# Designing a minibinder for the head-tail joining protein of Pseudoroseomonas aestuarii

Target sequence: MAIDFGALNAAVMEAFAEPERVAYQPRGQAGLLWVRAIYDRFQLQALLDGDAPVSVMQTQIGVCQADFPPGFVHDAGDRVQVRGISFVASDAQPDGQGWVYLPVKKIGSAGP

Starting binder: SLFADSLLRFLDDPELRDKMSPRDIVKKFMKENYKNLTKEIIIILRRAKFIASLGGSEHVYKYFDIVRKIIN

Structure prediction before any mutation:
Amino acid sequence: MAIDFGALNAAVMEAFAEPERVAYQPRGQAGLLWVRAIYDRFQLQALLDGDAPVSVMQTQIGVCQADFPPGFVHDAGDRVQVRGISFVASDAQPDGQGWVYLPVKKIGSAGP
Amino acid sequence: SLFADSLLRFLDDPELRDKMSPRDIVKKFMKENYKNLTKEIIIILRRAKFIASLGGSEHVYKYFDIVRKIIN
């Protein structure tokens, strides 16, 4: 019997996603998509508290392909804003069952 | 599947739960069962590792409660 990954992905988002949909900006586009996202808050909290190492912050954001237009391709350079902090994806790692891991780096502290 | 049931029993083992975090239990299961992991089980376990990075043991157990419901 096959595992229903669509149902799994939906239940995982219901349980763990950010309370509000986040802004997702595809690379090279001005328009925004509003999607559910799961973010590793431990690393963000450590950075905000000033305890984080000087090294580049490495974290992942989880997204579900069901929240994107059909045929959408996630890519390095896509941007995601979570809790007012902007990130750029260094990679996009779909798992083949509708889930995508986005390793991200924080974009610098000031806007342009 | 048989490996999904086996993983769930591994996570429910009171000796392991008493001495190890769910993250470490999952890592131990993967290491001991590497040859027999199906694609679907690997996807489930990768998701568990990601969920583990969000918080403590309660997050991982909540995730596997969801998996248990979906499989049944």
């Amino acid at each position: 019997m096959a595992i229903d990954f669509g149902a799994l992905n939906a239940a995982v988002m219901e349980a763990f996603a950010e309370p509000e949909r986040v802004a997702y900006q595809p690379r090279g586009q001005a328009g925004l998509l509003w999607v559910r996202a799961i973010y590793d808050r431990f690393q963000l909290q450590a950075l905000l508290d000033g305890d984080a190492p000087v090294s580049v912050m490495q974290t992942q954001i989880g997204v579900c392909q069901a929240d994107f237009p059909p045929g959408f391709v996630h890519d390095a350079g896509d941007r995601v804003q979570v809790r007012g902090i902007s990130f750029v994806a260094s990679d996009a790692q779909p798992d083949g069952q509708g889930w995508v891991y986005l390793p991200v780096k924080k974009i610098g502290s000031a806007g342009p | 599947s048989l490996f999904a049931d086996s993983l769930l029993r591994f996570l429910d083992d009171p000796e392991l739960r008493d001495k190890m975090s769910p993250r470490d239990i999952v890592k131990k299961f993967m290491k001991e069962n590497y040859k027999n992991l199906t694609k679907e089980i690997i996807i489930i376990l990768r998701r568990a590792k990601f969920i583990a990075s969000l918080g403590g043991s309660e997050h991982v157990y909540k995730y596997f409660d969801i998996v248990r419901k979906i499989i049944n």

All structures and binding outcomes here are computed predictions, not measurements.

## Step 1: E40D/R47Q

In the starting template's helix 4, E40 touches target I3 and F5. R47 hydrogen-bonds to target N9 and Y101, salt-bridges to D95 and packs against W99. How do these mutations affect binding?

Prediction: Hardly at all, so the template stays. Aspartate keeps both contacts. Glutamine retains the N9 bond and a backbone-mediated bond to Y101, suggesting the salt bridge is dispensable.

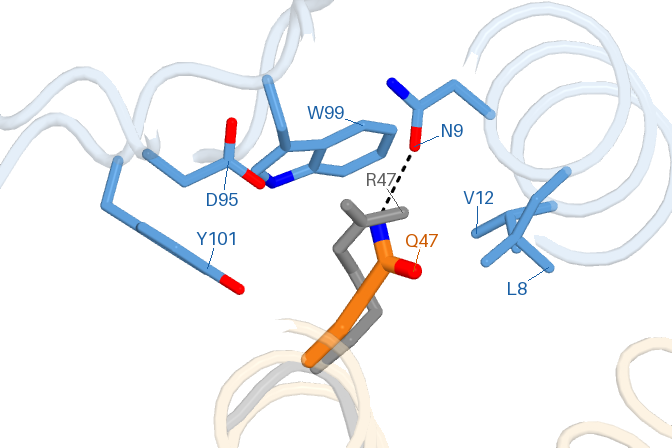
R47Q near target N9, D95 and Y101, with the old side chain gray, the new one orange and target residues blue. Only one of the repeated predictions is pictured each time, with dashes for its possible hydrogen bonds; the text goes by what most predictions agree on, which may be fewer bonds.

## Step 2: R46N/F50E/L54Y

In helix 4, R46 bonds to target Q93 and touches Y101, F50 covers I38, Q60, I61, G62 and Y101, and L54 meets I38 and D40. Does this variant hold on differently?

Prediction: Not really, and the template stands. N46 and Y54 make only glancing contacts. E50 hydrogen-bonds to target W99, perhaps offsetting repulsion from target D40.

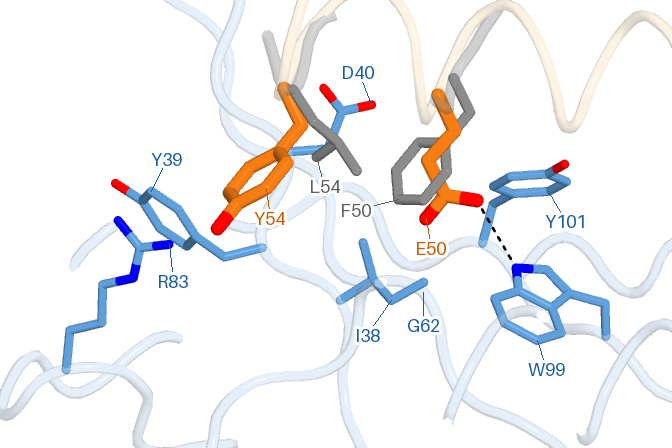
F50E/L54Y near target I38, D40 and W99.

## Step 3: I41E/R47Q/Y61K

Binder I41 and Y61 make no lasting target contact, while R47 engages target N9, D95, W99 and Y101. How does this variant compare with the template?

Prediction: It binds better and becomes the template. Q47 bonds to target N9 and Y101, while E41 and K61 stay off the interface. The contacts do not explain the gain, and no mutation is isolated.

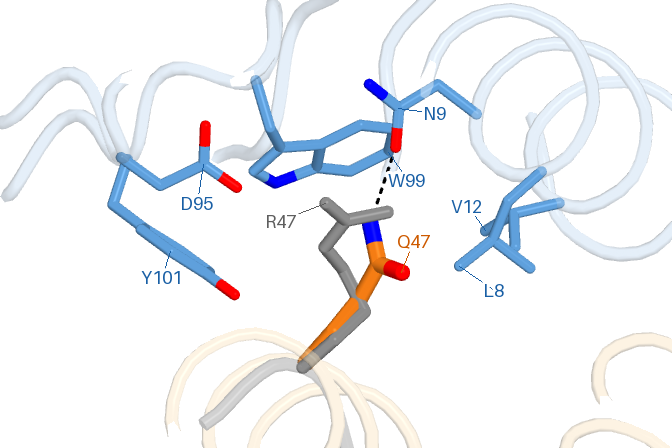
R47Q near target N9, D95 and Y101.

## Step 4: I44M/L54M

In helix 4, I44 rests on target F5, and L54 now meets I38, Y39 and D40. What happens to binding?

Prediction: Little changes, and neither mutation is kept. M44 also reaches target I3 and L8, but M54 loses I38 and binder I70 loses D4, possibly an even trade.

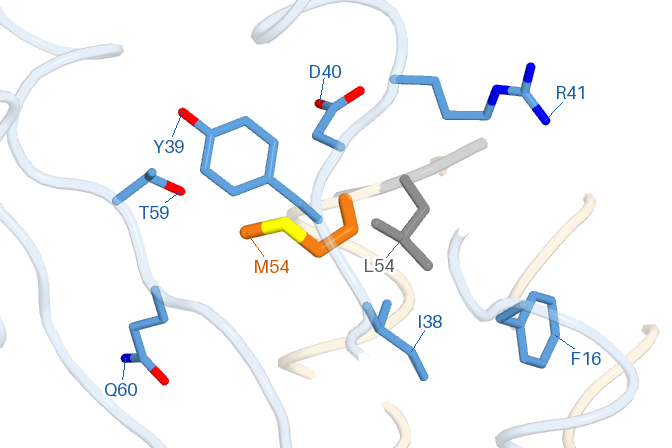
L54M near target I38, Y39 and D40.

## Step 5: L54Q/Y63A

L54 lies against target I38, Y39 and D40, and Y63, in helix 5, against V12 and F16. Does the binder's grip change?

Prediction: Yes, it weakens greatly, so the template stays. Q54 touches target I38 and bonds to the Y39 backbone, while A63 loses V12. Removing an aromatic ring from this hydrophobic patch is a plausible cause, though untested alone.

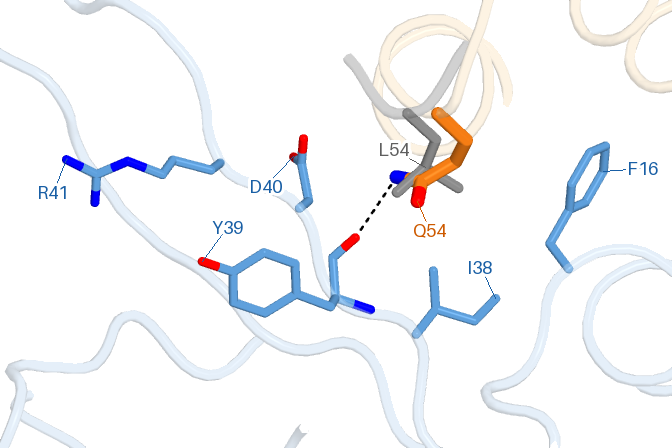
L54Q near target I38 and Y39.

## Step 6: E40D/L54A/K62T

E40 touches target I3 and F5, L54 the I38–D40 stretch, and helix 5's K62 touches F16. How does the variant measure up to the template?

Prediction: It binds comparably and is set aside. Positions 40 and 62 keep their partners. A54 trades packing for a backbone-to-backbone bond with target R41, so leucine seems unnecessary.

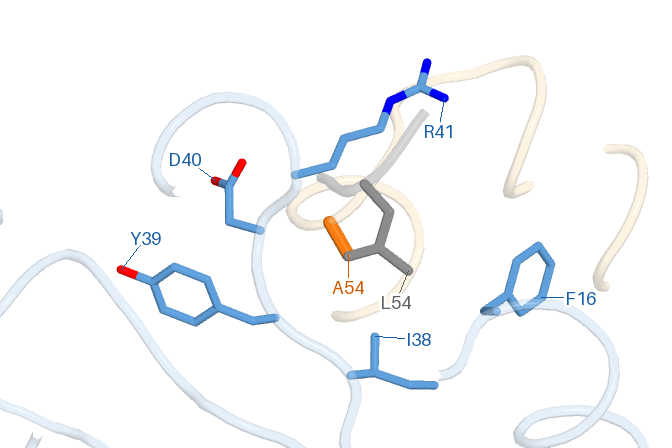
L54A near target D40 and R41.

## Step 7: R46Y/I66Y

R46 engages target Q93 and Y101, while I66, in helix 5, rests on A11. How is binding affected?

Prediction: Not appreciably, and the template remains. Y46 keeps target Y101 but loses Q93. Y66 adds A15 as binder Y63 loses F16, so the extra bulk may merely redistribute packing.

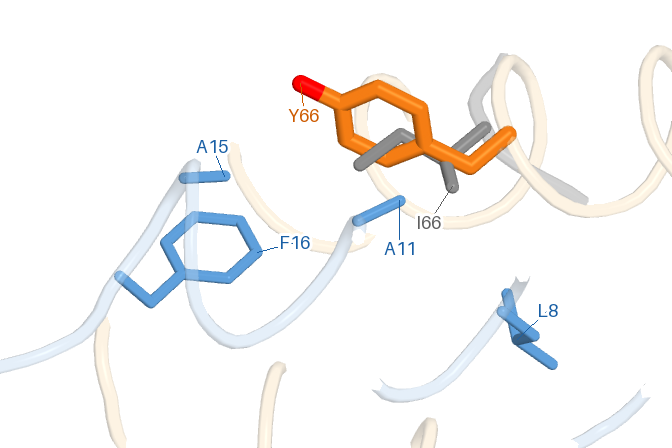
I66Y near target A11 and A15.

## Step 8: E40M/Q47R/I70V

E40 contacts target I3 and F5, Q47 bonds to N9 and Y101, and helix 5's I70 covers D4, A7 and L8. Is the hold any different?

Prediction: Much the same, so nothing carries forward. R47 regains target D95 and W99, M40 exchanges I3 for Q97, and the smaller V70 loses D4. Gains and losses may cancel.

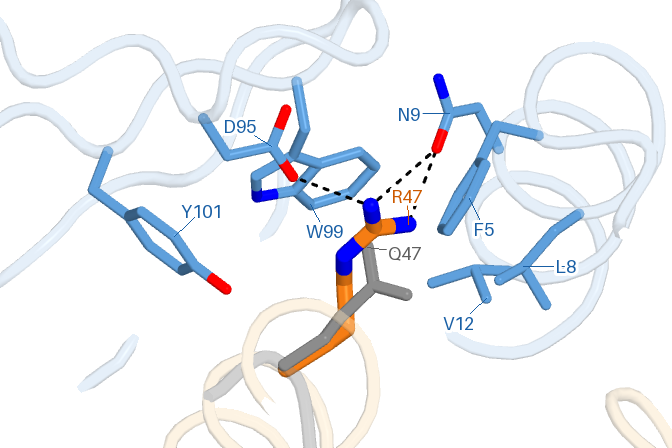
Q47R near target N9, D95 and W99.

## Step 9: D12N/Q47R/S53G

Binder D12 sits off the interface in helix 1, Q47 bonds to target N9 and Y101, and S53 grazes target D40. How does this compare with the template?

Prediction: Binding is similar, and the template stays. N12 remains uninvolved and G53 still grazes the target. R47's salt bridge to target D95 returns without evident benefit.

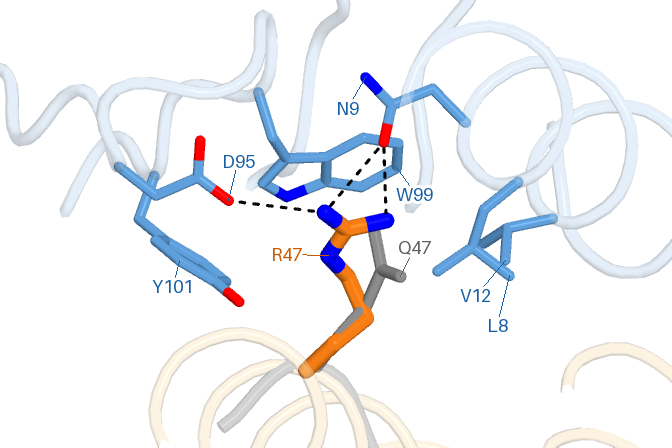
Q47R near target D95, W99 and Y101.

## Step 10: S6K/Q47R/H59T

Helix 1's S6 has no stable target contact, Q47 bonds to target N9 and Y101, and helix 5's H59 touches F16. What is the effect on binding?

Prediction: Next to none, leaving the template unchanged. K6 stays uninvolved and T59 keeps target F16. R47 again reaches D95, but the bonds it shares with glutamine appear sufficient.

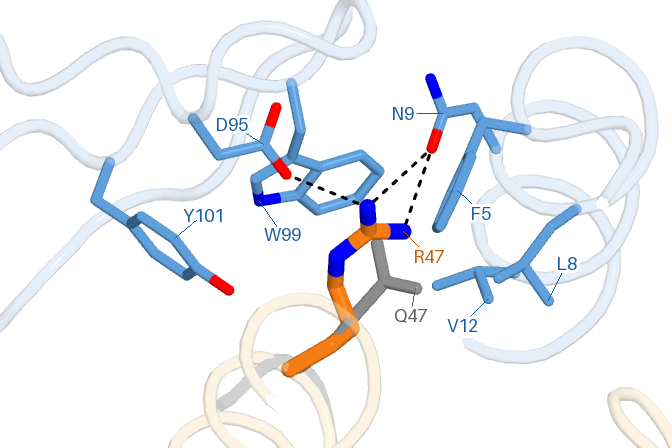
Q47R near target N9, D95 and Y101.

## Step 11: E40Y/I44A/I51L

Along helix 4, E40 meets target I3 and F5, I44 meets F5, and I51 meets F16. Does the binder hold on differently?

Prediction: No, about as before, and the template stands. Y40 contacts target F5 and Q97, A44 only brushes the target, and L51 keeps F16. Tyrosine may make up for alanine's lost packing.

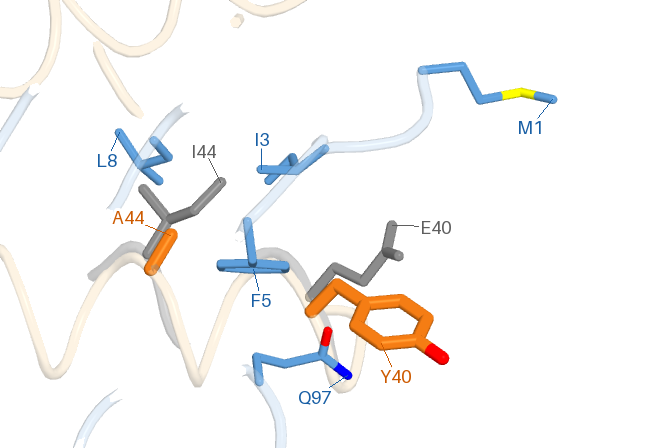
E40Y/I44A near target I3, F5 and Q97.

## Step 12: L54F/I70P

L54 contacts target I38, Y39 and D40, and I70 contacts D4, A7 and L8. How does the variant fare against the template?

Prediction: It binds worse and is dropped. F54 exchanges target Y39 for F16, while P70 merely brushes M1. Proline is the likelier culprit, since it loses isoleucine's packing and tends to disrupt helices.

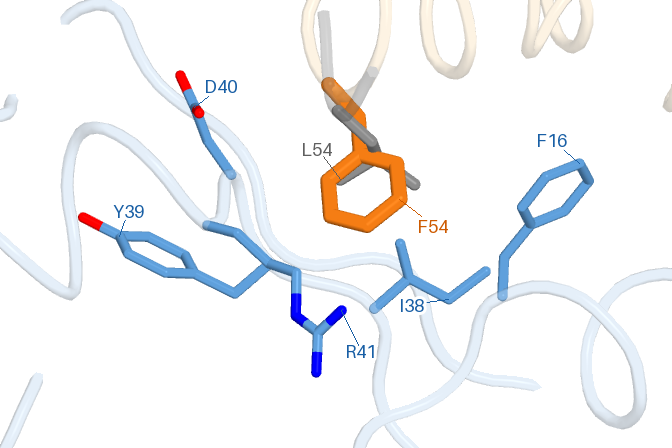
L54F near target F16, I38 and D40.

## Step 13: E40F/H59W

E40 lies against target I3 and F5, and H59 against F16. How does binding respond?

Prediction: It barely moves, so the template stays. F40 keeps only target F5 and W59 keeps F16. The larger rings find no new partners, which may explain the result.

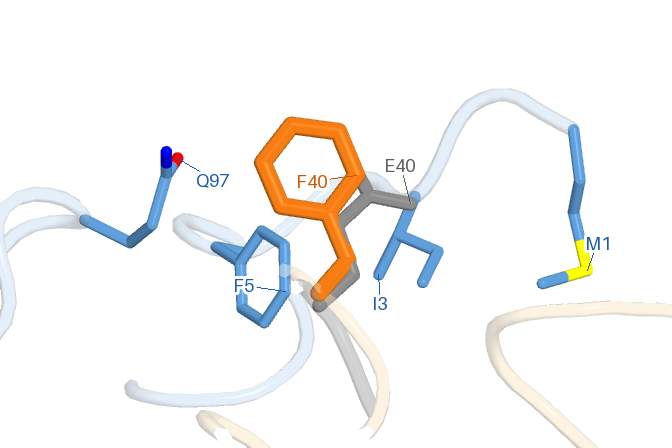
E40F near target I3 and F5.

## Step 14: E40V/F50Y/S53W

E40 touches target I3 and F5, F50 covers I38, Q60–G62 and Y101, and S53 skims target D40. Does the grip change?

Prediction: Yes, it loosens, and the template is retained. V40 keeps its partners, Y50 bonds to the backbone of target I38, Q60 and G62, and W53 reaches D40, M57 and T59. These additions do not explain the decline, though crowding is possible.

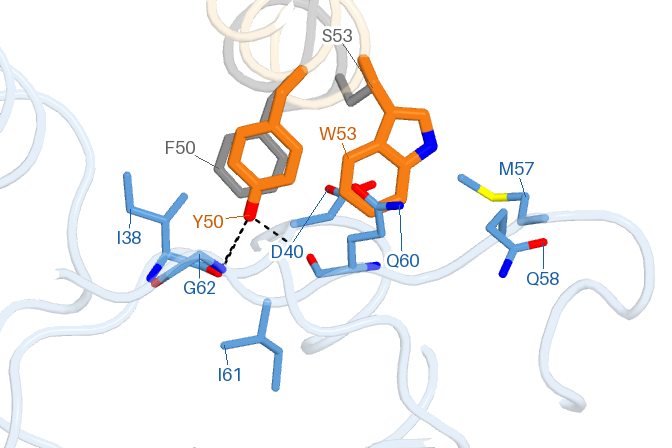
F50Y/S53W near target I38, D40, M57 and Q60.

## Step 15: K62E/I66M

K62 touches target F16, and I66 touches A11. How does this pair compare with the template?

Prediction: It binds about equally and is not adopted. E62 keeps target F16, suggesting charge matters little there. M66 adds V12 and F16, while binder Y63 shifts from F16 to L8.

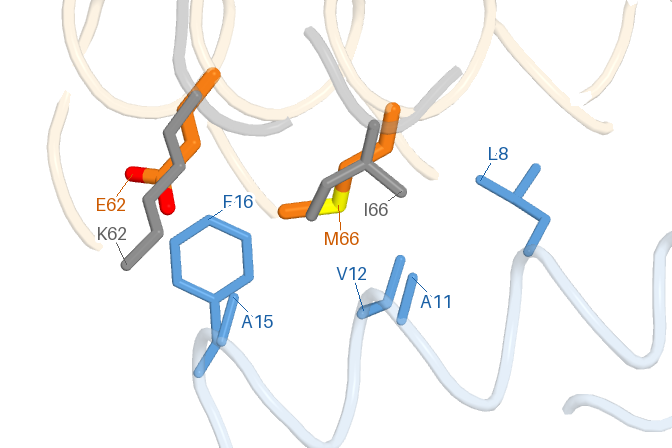
I66M/K62E near target A11, V12 and F16.

## Step 16: E40R/F50K/S53T

E40 contacts target I3 and F5, F50 sits among I38, Q60–G62 and Y101, and S53 brushes target D40. What becomes of binding?

Prediction: It falls sharply, and the template stays. No reliable bound arrangement emerges, so new contacts are unknown. Lysine may suit the largely nonpolar site poorly, but glutamate is tolerated there in step 2, so charge alone is an incomplete explanation.

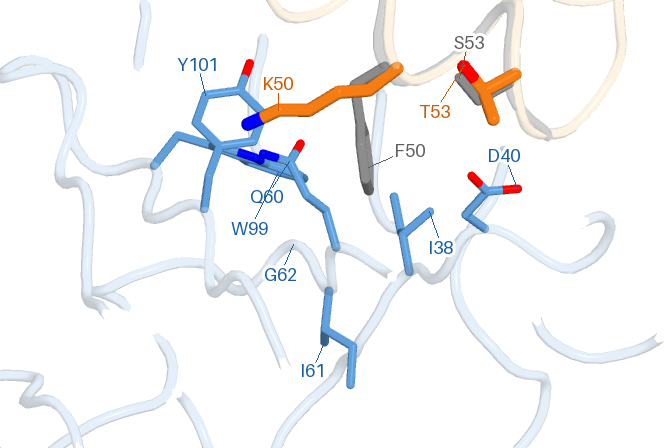
F50K/S53T laid onto the template's pose, near target I38, D40 and Y101.

## Step 17: F50M/L54A

F50 rests on target I38, Q60–G62 and Y101, and L54 on I38, Y39 and D40. Does the binder hold on differently?

Prediction: Yes, more firmly, making this the new template. M50 loses target I61 but adds D40 and W99, A54 makes only light contact, and binder S53 gains a hydrogen bond to target D40. Flexible methionine beside a small neighbor may fit more closely, though neither mutation is tested alone.

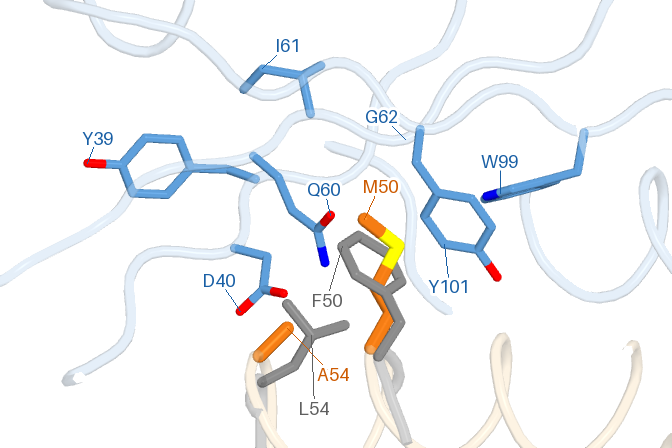
F50M/L54A near target D40, W99 and Y101.

## Step 18: K62A/I71M

In helix 5, K62 touches target F16, and I71 touches M1 and I3. How does this variant compare with the template?

Prediction: It binds similarly and is not kept. A62 still meets target F16, M71 only skims its partners, and binder E40 loses I3. These contacts seem peripheral.

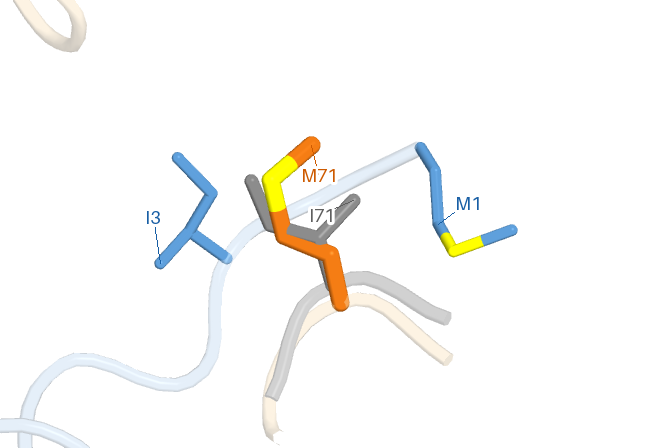
I71M near target M1 and I3.

## The resulting design

The best design comes from step 17 and carries I41E/R47Q/F50M/L54A/Y61K. It is predicted to bind far better than the starting binder, with a confidently modelled interface.

Final binder: SLFADSLLRFLDDPELRDKMSPRDIVKKFMKENYKNLTKEEIIILRQAKMIASAGGSEHVKKYFDIVRKIIN

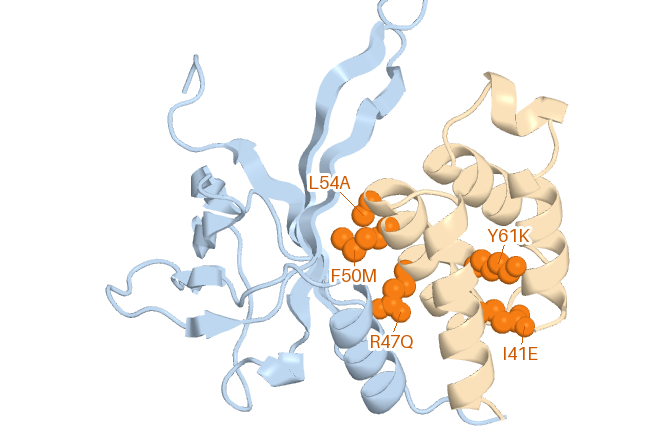
The final complex, with the target pale blue, the binder pale orange and side chains that differ from the start as orange spheres.

## What this target wants

The predictions favor an interface carried by binder helices 4 and 5. At position 50, facing target I38, W99 and Y101, they favor flexible, nonpolar methionine, paired with alanine at 54 and a serine at 53 that bonds to target D40. Position 47 suits a hydrogen-bonding partner for target N9, either glutamine or arginine; the salt bridge appears optional.

They also favor hydrophobic cover for the target's helical face: binder I51, Y63, I66, V67 and I70 against target L8, A11, V12 and F16. Binder positions 40, 44, 46, 59 and 62 accept varied side chains.

The combinations to avoid, all predicted to weaken binding, are those tried here with alanine at 63, proline at 70, lysine at 50, or tyrosine at 50 beside tryptophan at 53. Each involves several mutations, so blame on any one remains an inference.